# Editing a nanobody against the MGS-like domain of carbamoyl phosphate synthase

The binder covers a mostly helical surface where charged side chains lie beside exposed leucines, close to the end of the target chain. The target is the MGS-like domain of the carbamoyl phosphate synthase large chain from Latilactobacillus sakei subsp. sakei, and the binder is a 122-residue nanobody. Every structure and outcome here is computed, not measured.

Target sequence: MHLPSHGNVLMTVTNQDKAQALALAERFREVGYQIIATPGTTQQFKAAGIPVQQVDKINATSGDLLDKIKAGHIQLVINTTGLNEAPQVAKDSIVIRQTAIEHGIPLLTSLDTTDAILTVLESQSLLTKPL

Starting binder: QVQLQESGGGLVQAGGSLRLSCAASGNISSIQVAGWYRQAPGKEREFVAGIFSTGRTRYADSVKGRFTISRDNAKNTVYLQMNSLKPEDTAVYYCAVRVLLPGSTIISDWYWGQGTQVTVSS

Backbone model:
């Protein structure tokens, strides 16, 4: 699986994962990614000093999140769900995952897997050309 | 404007130790990523060691276990402790950093130092 070395990462994680996701977001920034997130995650990340671009939730009238995925503005999607998610949140996650897959966008559904992938990206980010 | 100054290079016998320092100067909010790279005569520059703002480190296989990268955020300085030196470690060593400038939310591209010579005699 080839992963992009930079770009925009969409982070849409369940509330239980937001603390771990915050730590991962800073690591993504250090390897060359910019963070895009839904409103609740954005507020938490900004309060912790992490720059983030907000997008609307799927069930908002804008459709902004799906439009960004379809337009190729998103290079990586991190989406996690909890055990007791509201039915609409679970449905939104399915739509996000399906849209990412349909447009060939790498999708990670576990923060443990994301951590492992970041370890690889960190090593790659240190390989610089002499120019 | 960011400038890097390496120091601590020199001539050392095989099995010896050196500690390199890299001081960053200029208007910098923080060093986000730092690394040491080296270039032997006739070879391309290669990665030696890196450190991220959280303290996570990475090493080239050829130096793992012998070299240690560290940082002092208060002094905007990065270090490379080189132990058990071998003749094949002979090279010019370069410090490089990516920084967050005041007022910026985007981590910079790489700034490079001028290099310091390390020569390991057999």
């Amino acid at each position: 699986m080839h992963l992009p070395s930079h770009g925009n990462v969409l982070m849409t994680v369940t509330n239980q994962d937001k603390a771990q996701a915050l730590a991962l977001a800073e690591r993504f920034r250090e390897v060359g990614y910019q963070i895009i997130a839904t409103p609740g995650t954005t507020q938490q990340f900004k309060a912790a000093g992490i720059p983030v671009q907000q997008v609307d939730k799927i069930n908002a009238t804008s459709g902004d999140l799906l439009d960004k995925i379809k337009a190729g503005h998103i290079q990586l999607v991190i989406n996690t769900t909890g055990l007791n998610e509201a039915p609409q949140v679970a449905k939104d996650s399915i739509v996000i995952r399906q849209t990412a897959i349909e447009h060939g966008i790498p999708l990670l559904t576990s923060l443990d897997t994301t951590d492992a992938i970041l370890t690889v990206l960190e090593s790659q980010s240190l390989l610089t050309k002499p120019l | 404007q960011v400038q890097l100054q390496e120091s601590g290079g020199g001539l050392v016998q095989a099995g010896g130790s050196l500690r390199l320092s890299c001081a960053a100067s200029g208007n910098i909010s923080s060093i986000q990523v730092a690394g040491w790279y080296r270039q032997a005569p006739g070879k391309e520059r290669e990665f030696v060691a890196g450190i991220f703002s959280t303290g996570r480190t990475r090493y080239a296989d050829s130096v793992k276990g012998r070299f240690t990268i560290s940082r002092d955020n208060a002094k905007n300085t990065v270090y490379l402790q080189m132990n058990s030196l071998k003749p094949e470690d002979t090279a010019v060593y370069y410090c490089a950093v990516r920084v967050l400038l005041p007022g910026s939310t985007i981590i910079s591209d790489w700034y490079w130092g001028q290099g310091t010579q390390v020569t390991v005699s057999s």

Residues are numbered sequentially along each chain, without an antibody numbering scheme. Edits are always in the binder, and each design is made from and compared with the running best, initially the starting binder.

## The binder's loops around target E30 and L126

Is the design with R98Q and I106V predicted to bind more poorly than the running best?

Result: Yes, much more poorly, and it is set aside. In CDR3, R98 only grazes target E30, V31 and G32, while I106 brushes target Q34. The variant has no reliable pose, so its new contacts are unknown. Losing a positive charge near E30 may matter, but the two edits cannot be separated.

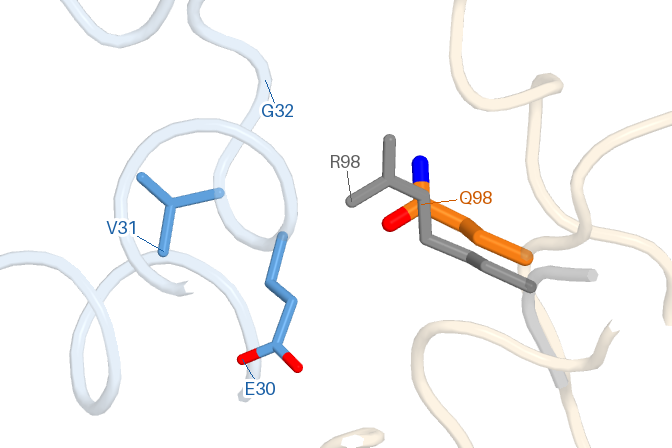
R98Q beside target E30, V31 and G32, with the old side chain gray, the new one orange and target residues blue. Each close-up shows one of several predicted models, with close polar atoms joined by dashes; the description keeps to bonds found in a majority of the models.

Do G50K and I107V hurt predicted binding?

Result: Yes, severely, and neither is kept. G50 in CDR2 lies just within reach of target L126, and I107 in CDR3 rests against target E30. No dependable pose emerges. Lysine may crowd the leucine, and the shorter valine may give up some packing.

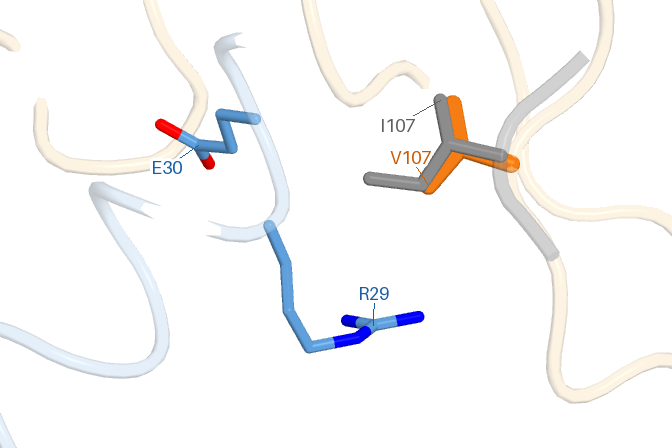
I107V overlaid on the earlier pose, with target R29 and E30.

Should the pair G50S and I106N be avoided?

Result: Yes, predicted binding drops sharply. The original residues make only glancing contacts, with target L126 and Q34 respectively, yet the variant cannot be placed with confidence. Those contacts do not explain so large a loss; an effect on loop shape is one possibility.

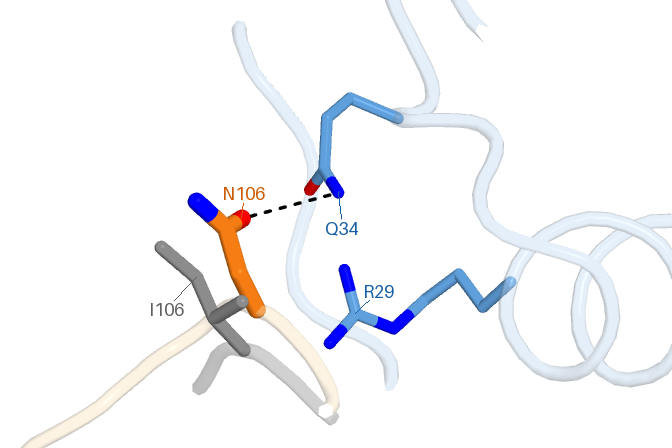
I106N near target R29 and Q34.

## CDR2 and its neighbours across the target helices

What is the verdict on F52V with R58F?

Result: Unfavorable, with far weaker predicted binding. In CDR2, F52 spans target E30, E122 and L126. R58 forms a salt bridge with E122 and leans on L126, though it also sits near the like charge of target R27. The pair removes both the ring at 52 and the salt bridge, and either could account for the uncertain pose.

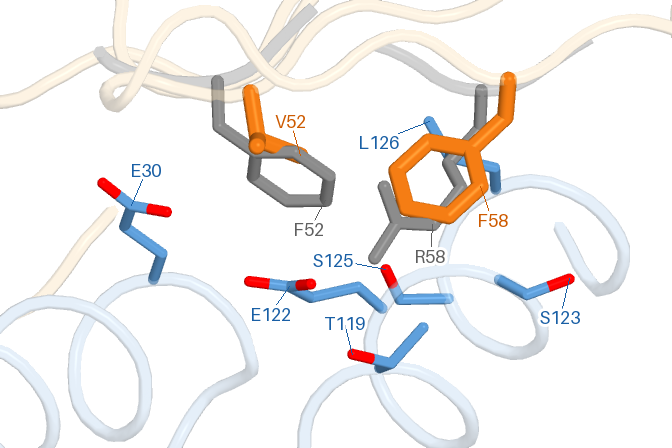
F52V and R58F with target E30, T119, E122, S123 and L126.

Would a colleague be right to expect poorer binding from F52L with T105D?

Result: Yes, the prediction is far poorer, with no trustworthy pose. Leucine is hydrophobic but lacks the broad, flat face of F52. In CDR3, T105 hydrogen-bonds through its backbone to target R29 and packs against target P51, where a charged aspartate may fit badly.

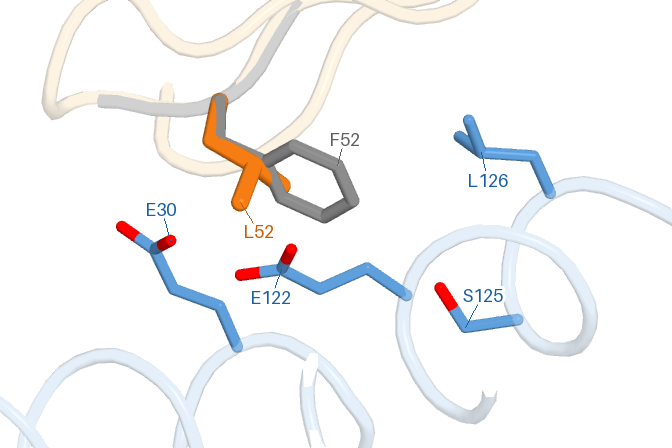
F52L overlaid on the earlier pose, with target E30, E122, S125 and L126.

Do F52R and R56P hurt predicted binding?

Result: Yes, greatly. R56 in CDR2 makes salt bridges with target E30 and E122 while lying against target R27. Proline cannot make those bridges and restricts the backbone. Arginine at 52 might seem suited to the same glutamates, but this pair yields no credible pose.

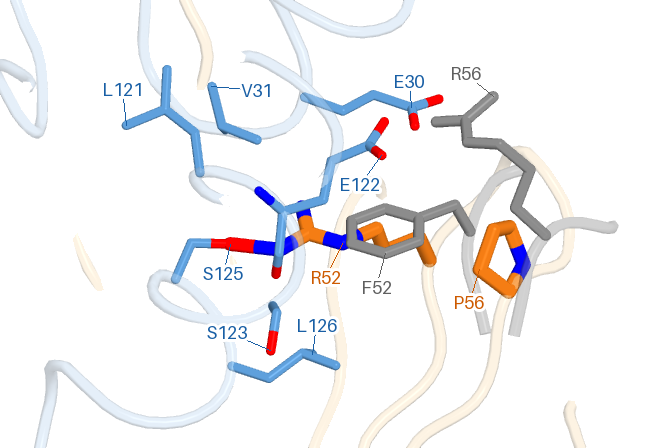
F52R and R56P with target E30, V31, E122 and L126.

Is G50T with L100H a combination to avoid?

Result: Yes, modelled binding falls steeply and the pose becomes uncertain. L100 in CDR3 has no lasting contact with the target. Suspicion therefore leans toward threonine taking up room beside target L126, although histidine could disturb CDR3 itself.

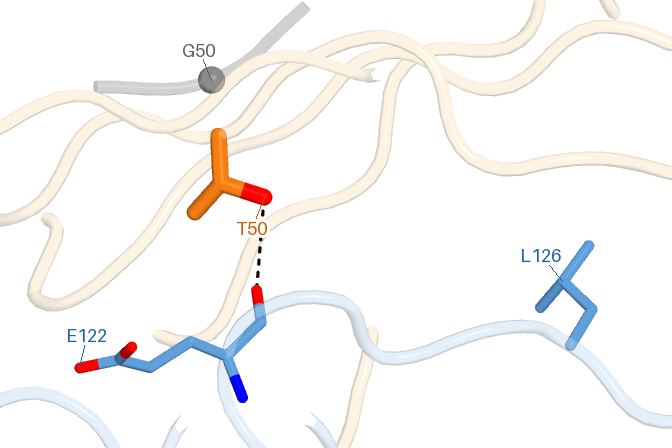
G50T beside target E122 and L126.

How does V33N with F52N fare?

Result: Unfavorably, with much weaker predicted binding. V33 in CDR1 and F52 both press against target E30, and F52 also reaches E122 and L126. Two asparagines replace this nonpolar surface with polar amides, which may be why no convincing pose is found.

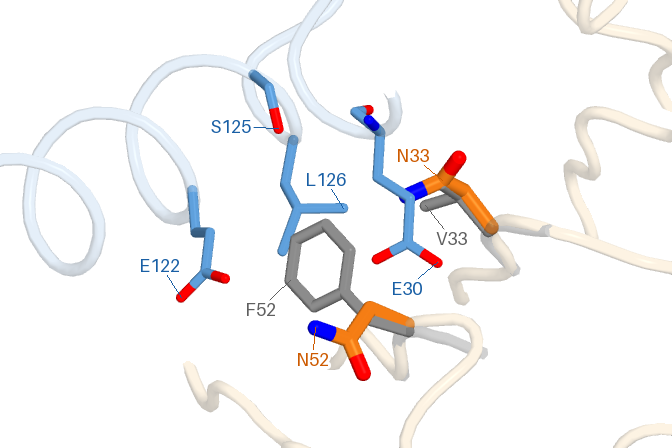
V33N and F52N overlaid on the earlier pose, with target E30, E122, S125 and L126.

Is it true that F52I with R58H is predicted to bind more poorly than the running best?

Result: Yes, by a wide margin, and without a reliable pose. Histidine is shorter than arginine and mostly neutral, so it is unlikely to keep the salt bridge to target E122. Valine, leucine, arginine, asparagine and isoleucine at 52 have all appeared in much weaker designs. This suggests the ring matters, though each came with another edit.

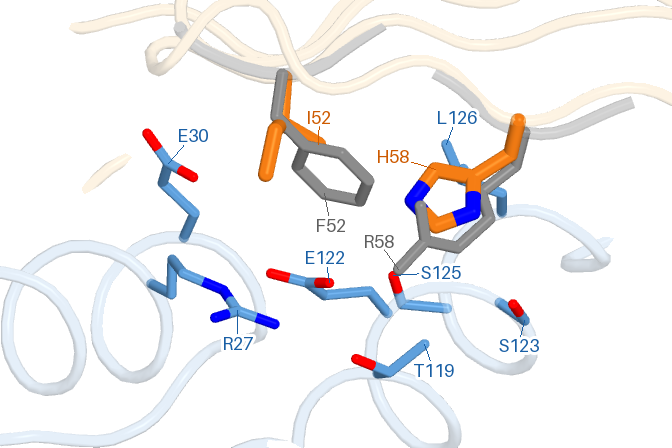
F52I and R58H with target R27, E30, E122, S123 and L126.

Do G50L and S53E harm predicted binding?

Result: Yes, heavily, and the variant has no settled placement. S53 in CDR2 hydrogen-bonds to target E30 through both backbone and side chain. Glutamate there would bring two negative charges together, while leucine at 50 adds bulk beside target L126.

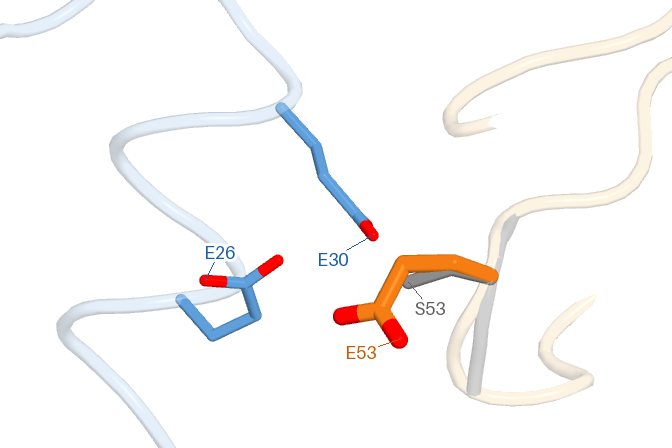
S53E overlaid on the earlier pose, with target E26 and E30.

Should G50V with R56H be avoided?

Result: Yes, expected binding drops a long way, with no pose to rely on. Histidine probably forfeits the salt bridges from R56 to target E30 and E122. Lysine, serine, threonine, leucine and valine at 50 all accompany large losses, hinting at a need for glycine's small size or flexibility, though none is tested alone. The starting binder remains the running best.

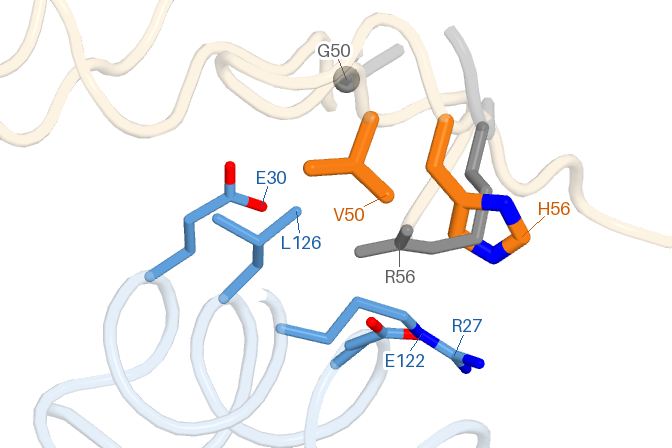
G50V and R56H with target R27, E30, E122 and L126.

## The target surface from E26 to S123

What is the verdict on T54R with L100I?

Result: Favorable, with stronger predicted binding, and this design becomes the running best. T54 in CDR2 only skims target E30, whereas the longer, positive R54 packs against target E26 and forms a salt bridge with it. I100 lightly touches target R29, and binder W112 gains contact with target T128. The salt bridge is a plausible contributor, but its share is not isolated.

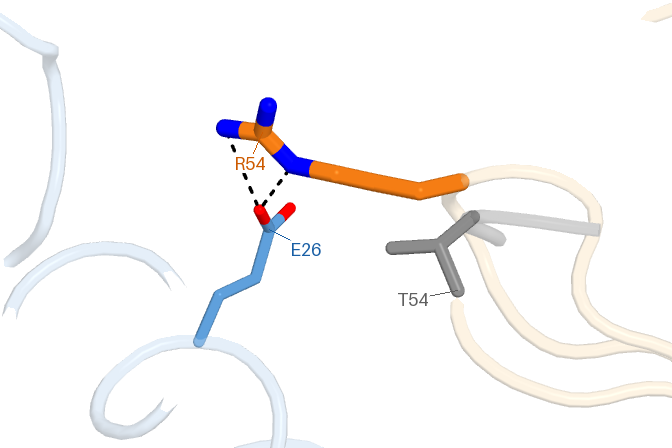
T54R beside target E26.

Is a colleague right to expect weaker binding from R58K with I106T?

Result: No, predicted binding is comparable, and the running best stays. K58 lies against target E122, S123 and L126, shedding both arginine's salt bridge to E122 and its closeness to target R27. T106 only brushes target Q34, where I106 packs in the running best, and binder R54 loses its packing on E26. Gains and losses may cancel, and the salt bridge from 58 appears dispensable.

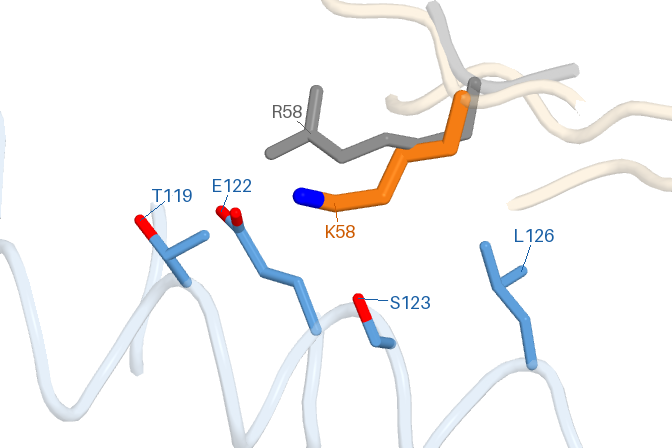
R58K with target T119, E122, S123 and L126.

Do R54N and R98K hurt predicted binding?

Result: No, they help, and both join T54R's partner L100I in the new running best. N54 gives up the salt bridge to target E26 and just grazes target R27. K98 turns arginine's loose contact into a hydrogen bond with the backbone of target E30.

Binder Q32 in CDR1 also gains hydrogen bonds to E26 and E30 and packs on E30, while binder I106 loses its packing on target Q34. The new polar network may outweigh the lost bridge, though neither edit can take the credit alone.

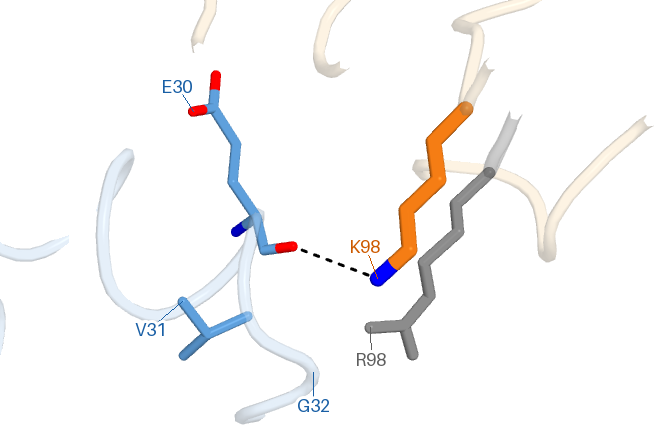
R98K beside target E30, V31 and G32.

Should R56N with R58F be avoided?

Result: No, the pair boosts predicted binding and is carried forward. In the running best, R56 bridges to target E122 but lies against the like charge of target R27. N56 hydrogen-bonds to E122 without that likely repulsion. R58 hydrogen-bonds to target S123 and packs on L126, whereas F58 spreads its ring across target T119, E122, S123 and L126. Binder Y37 and W110 lose packing on target L126 and T128, respectively.

R58F also appeared in the much weaker design with F52V. That points toward F52V as the cause there, although the surrounding sequence differs too.

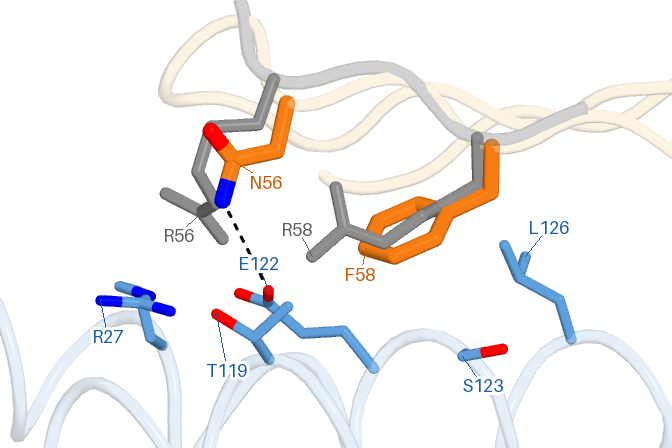
R56N and R58F with target R27, T119, E122, S123 and L126.

## The whole interface

The best design overall carries T54N, R56N, R58F, R98K and L100I. It is predicted to bind far better than the starting binder, with a confidently modelled interface.

Final binder: QVQLQESGGGLVQAGGSLRLSCAASGNISSIQVAGWYRQAPGKEREFVAGIFSNGNTFYADSVKGRFTISRDNAKNTVYLQMNSLKPEDTAVYYCAVKVILPGSTIISDWYWGQGTQVTVSS

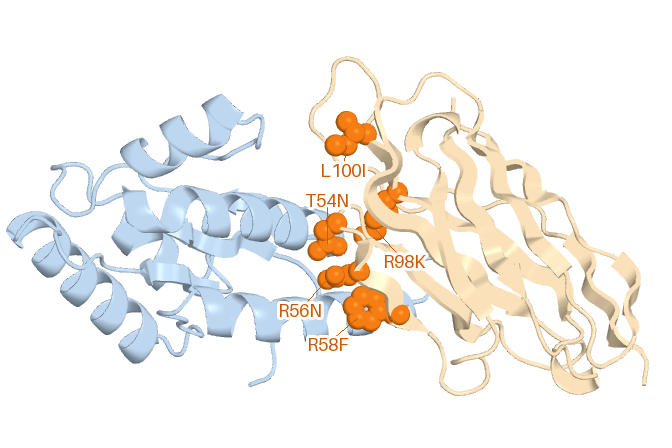
The final complex, with the target pale blue, the binder pale orange and side chains that differ from the start shown as orange spheres.

The predictions favor a binder that surrounds target E30 with both hydrogen bonds and nonpolar packing. Binder Q32, S53 and K98 supply the bonds, with Q32 also reaching target E26, while V33, F52 and I107 supply packing. Binder T105 holds the adjoining edge at target R29 and P51.

Around target L126, the predictions favor aromatic side chains: binder F47, F52, F58 and W110 pack there, and Y37 hydrogen-bonds to its backbone. Binder R45 and W112 extend the contact to target L131. Between target R27 and E122, a neutral hydrogen-bonding residue at 56 paired with a ring at 58 is preferred to two arginines.

As far as paired edits can show, the changes to avoid are replacing binder G50 or F52, putting an acid at 53 beside target E30, and placing proline or histidine at 56. Salt bridges are not essential in these models: the best design relies on hydrogen bonds and broad packing instead.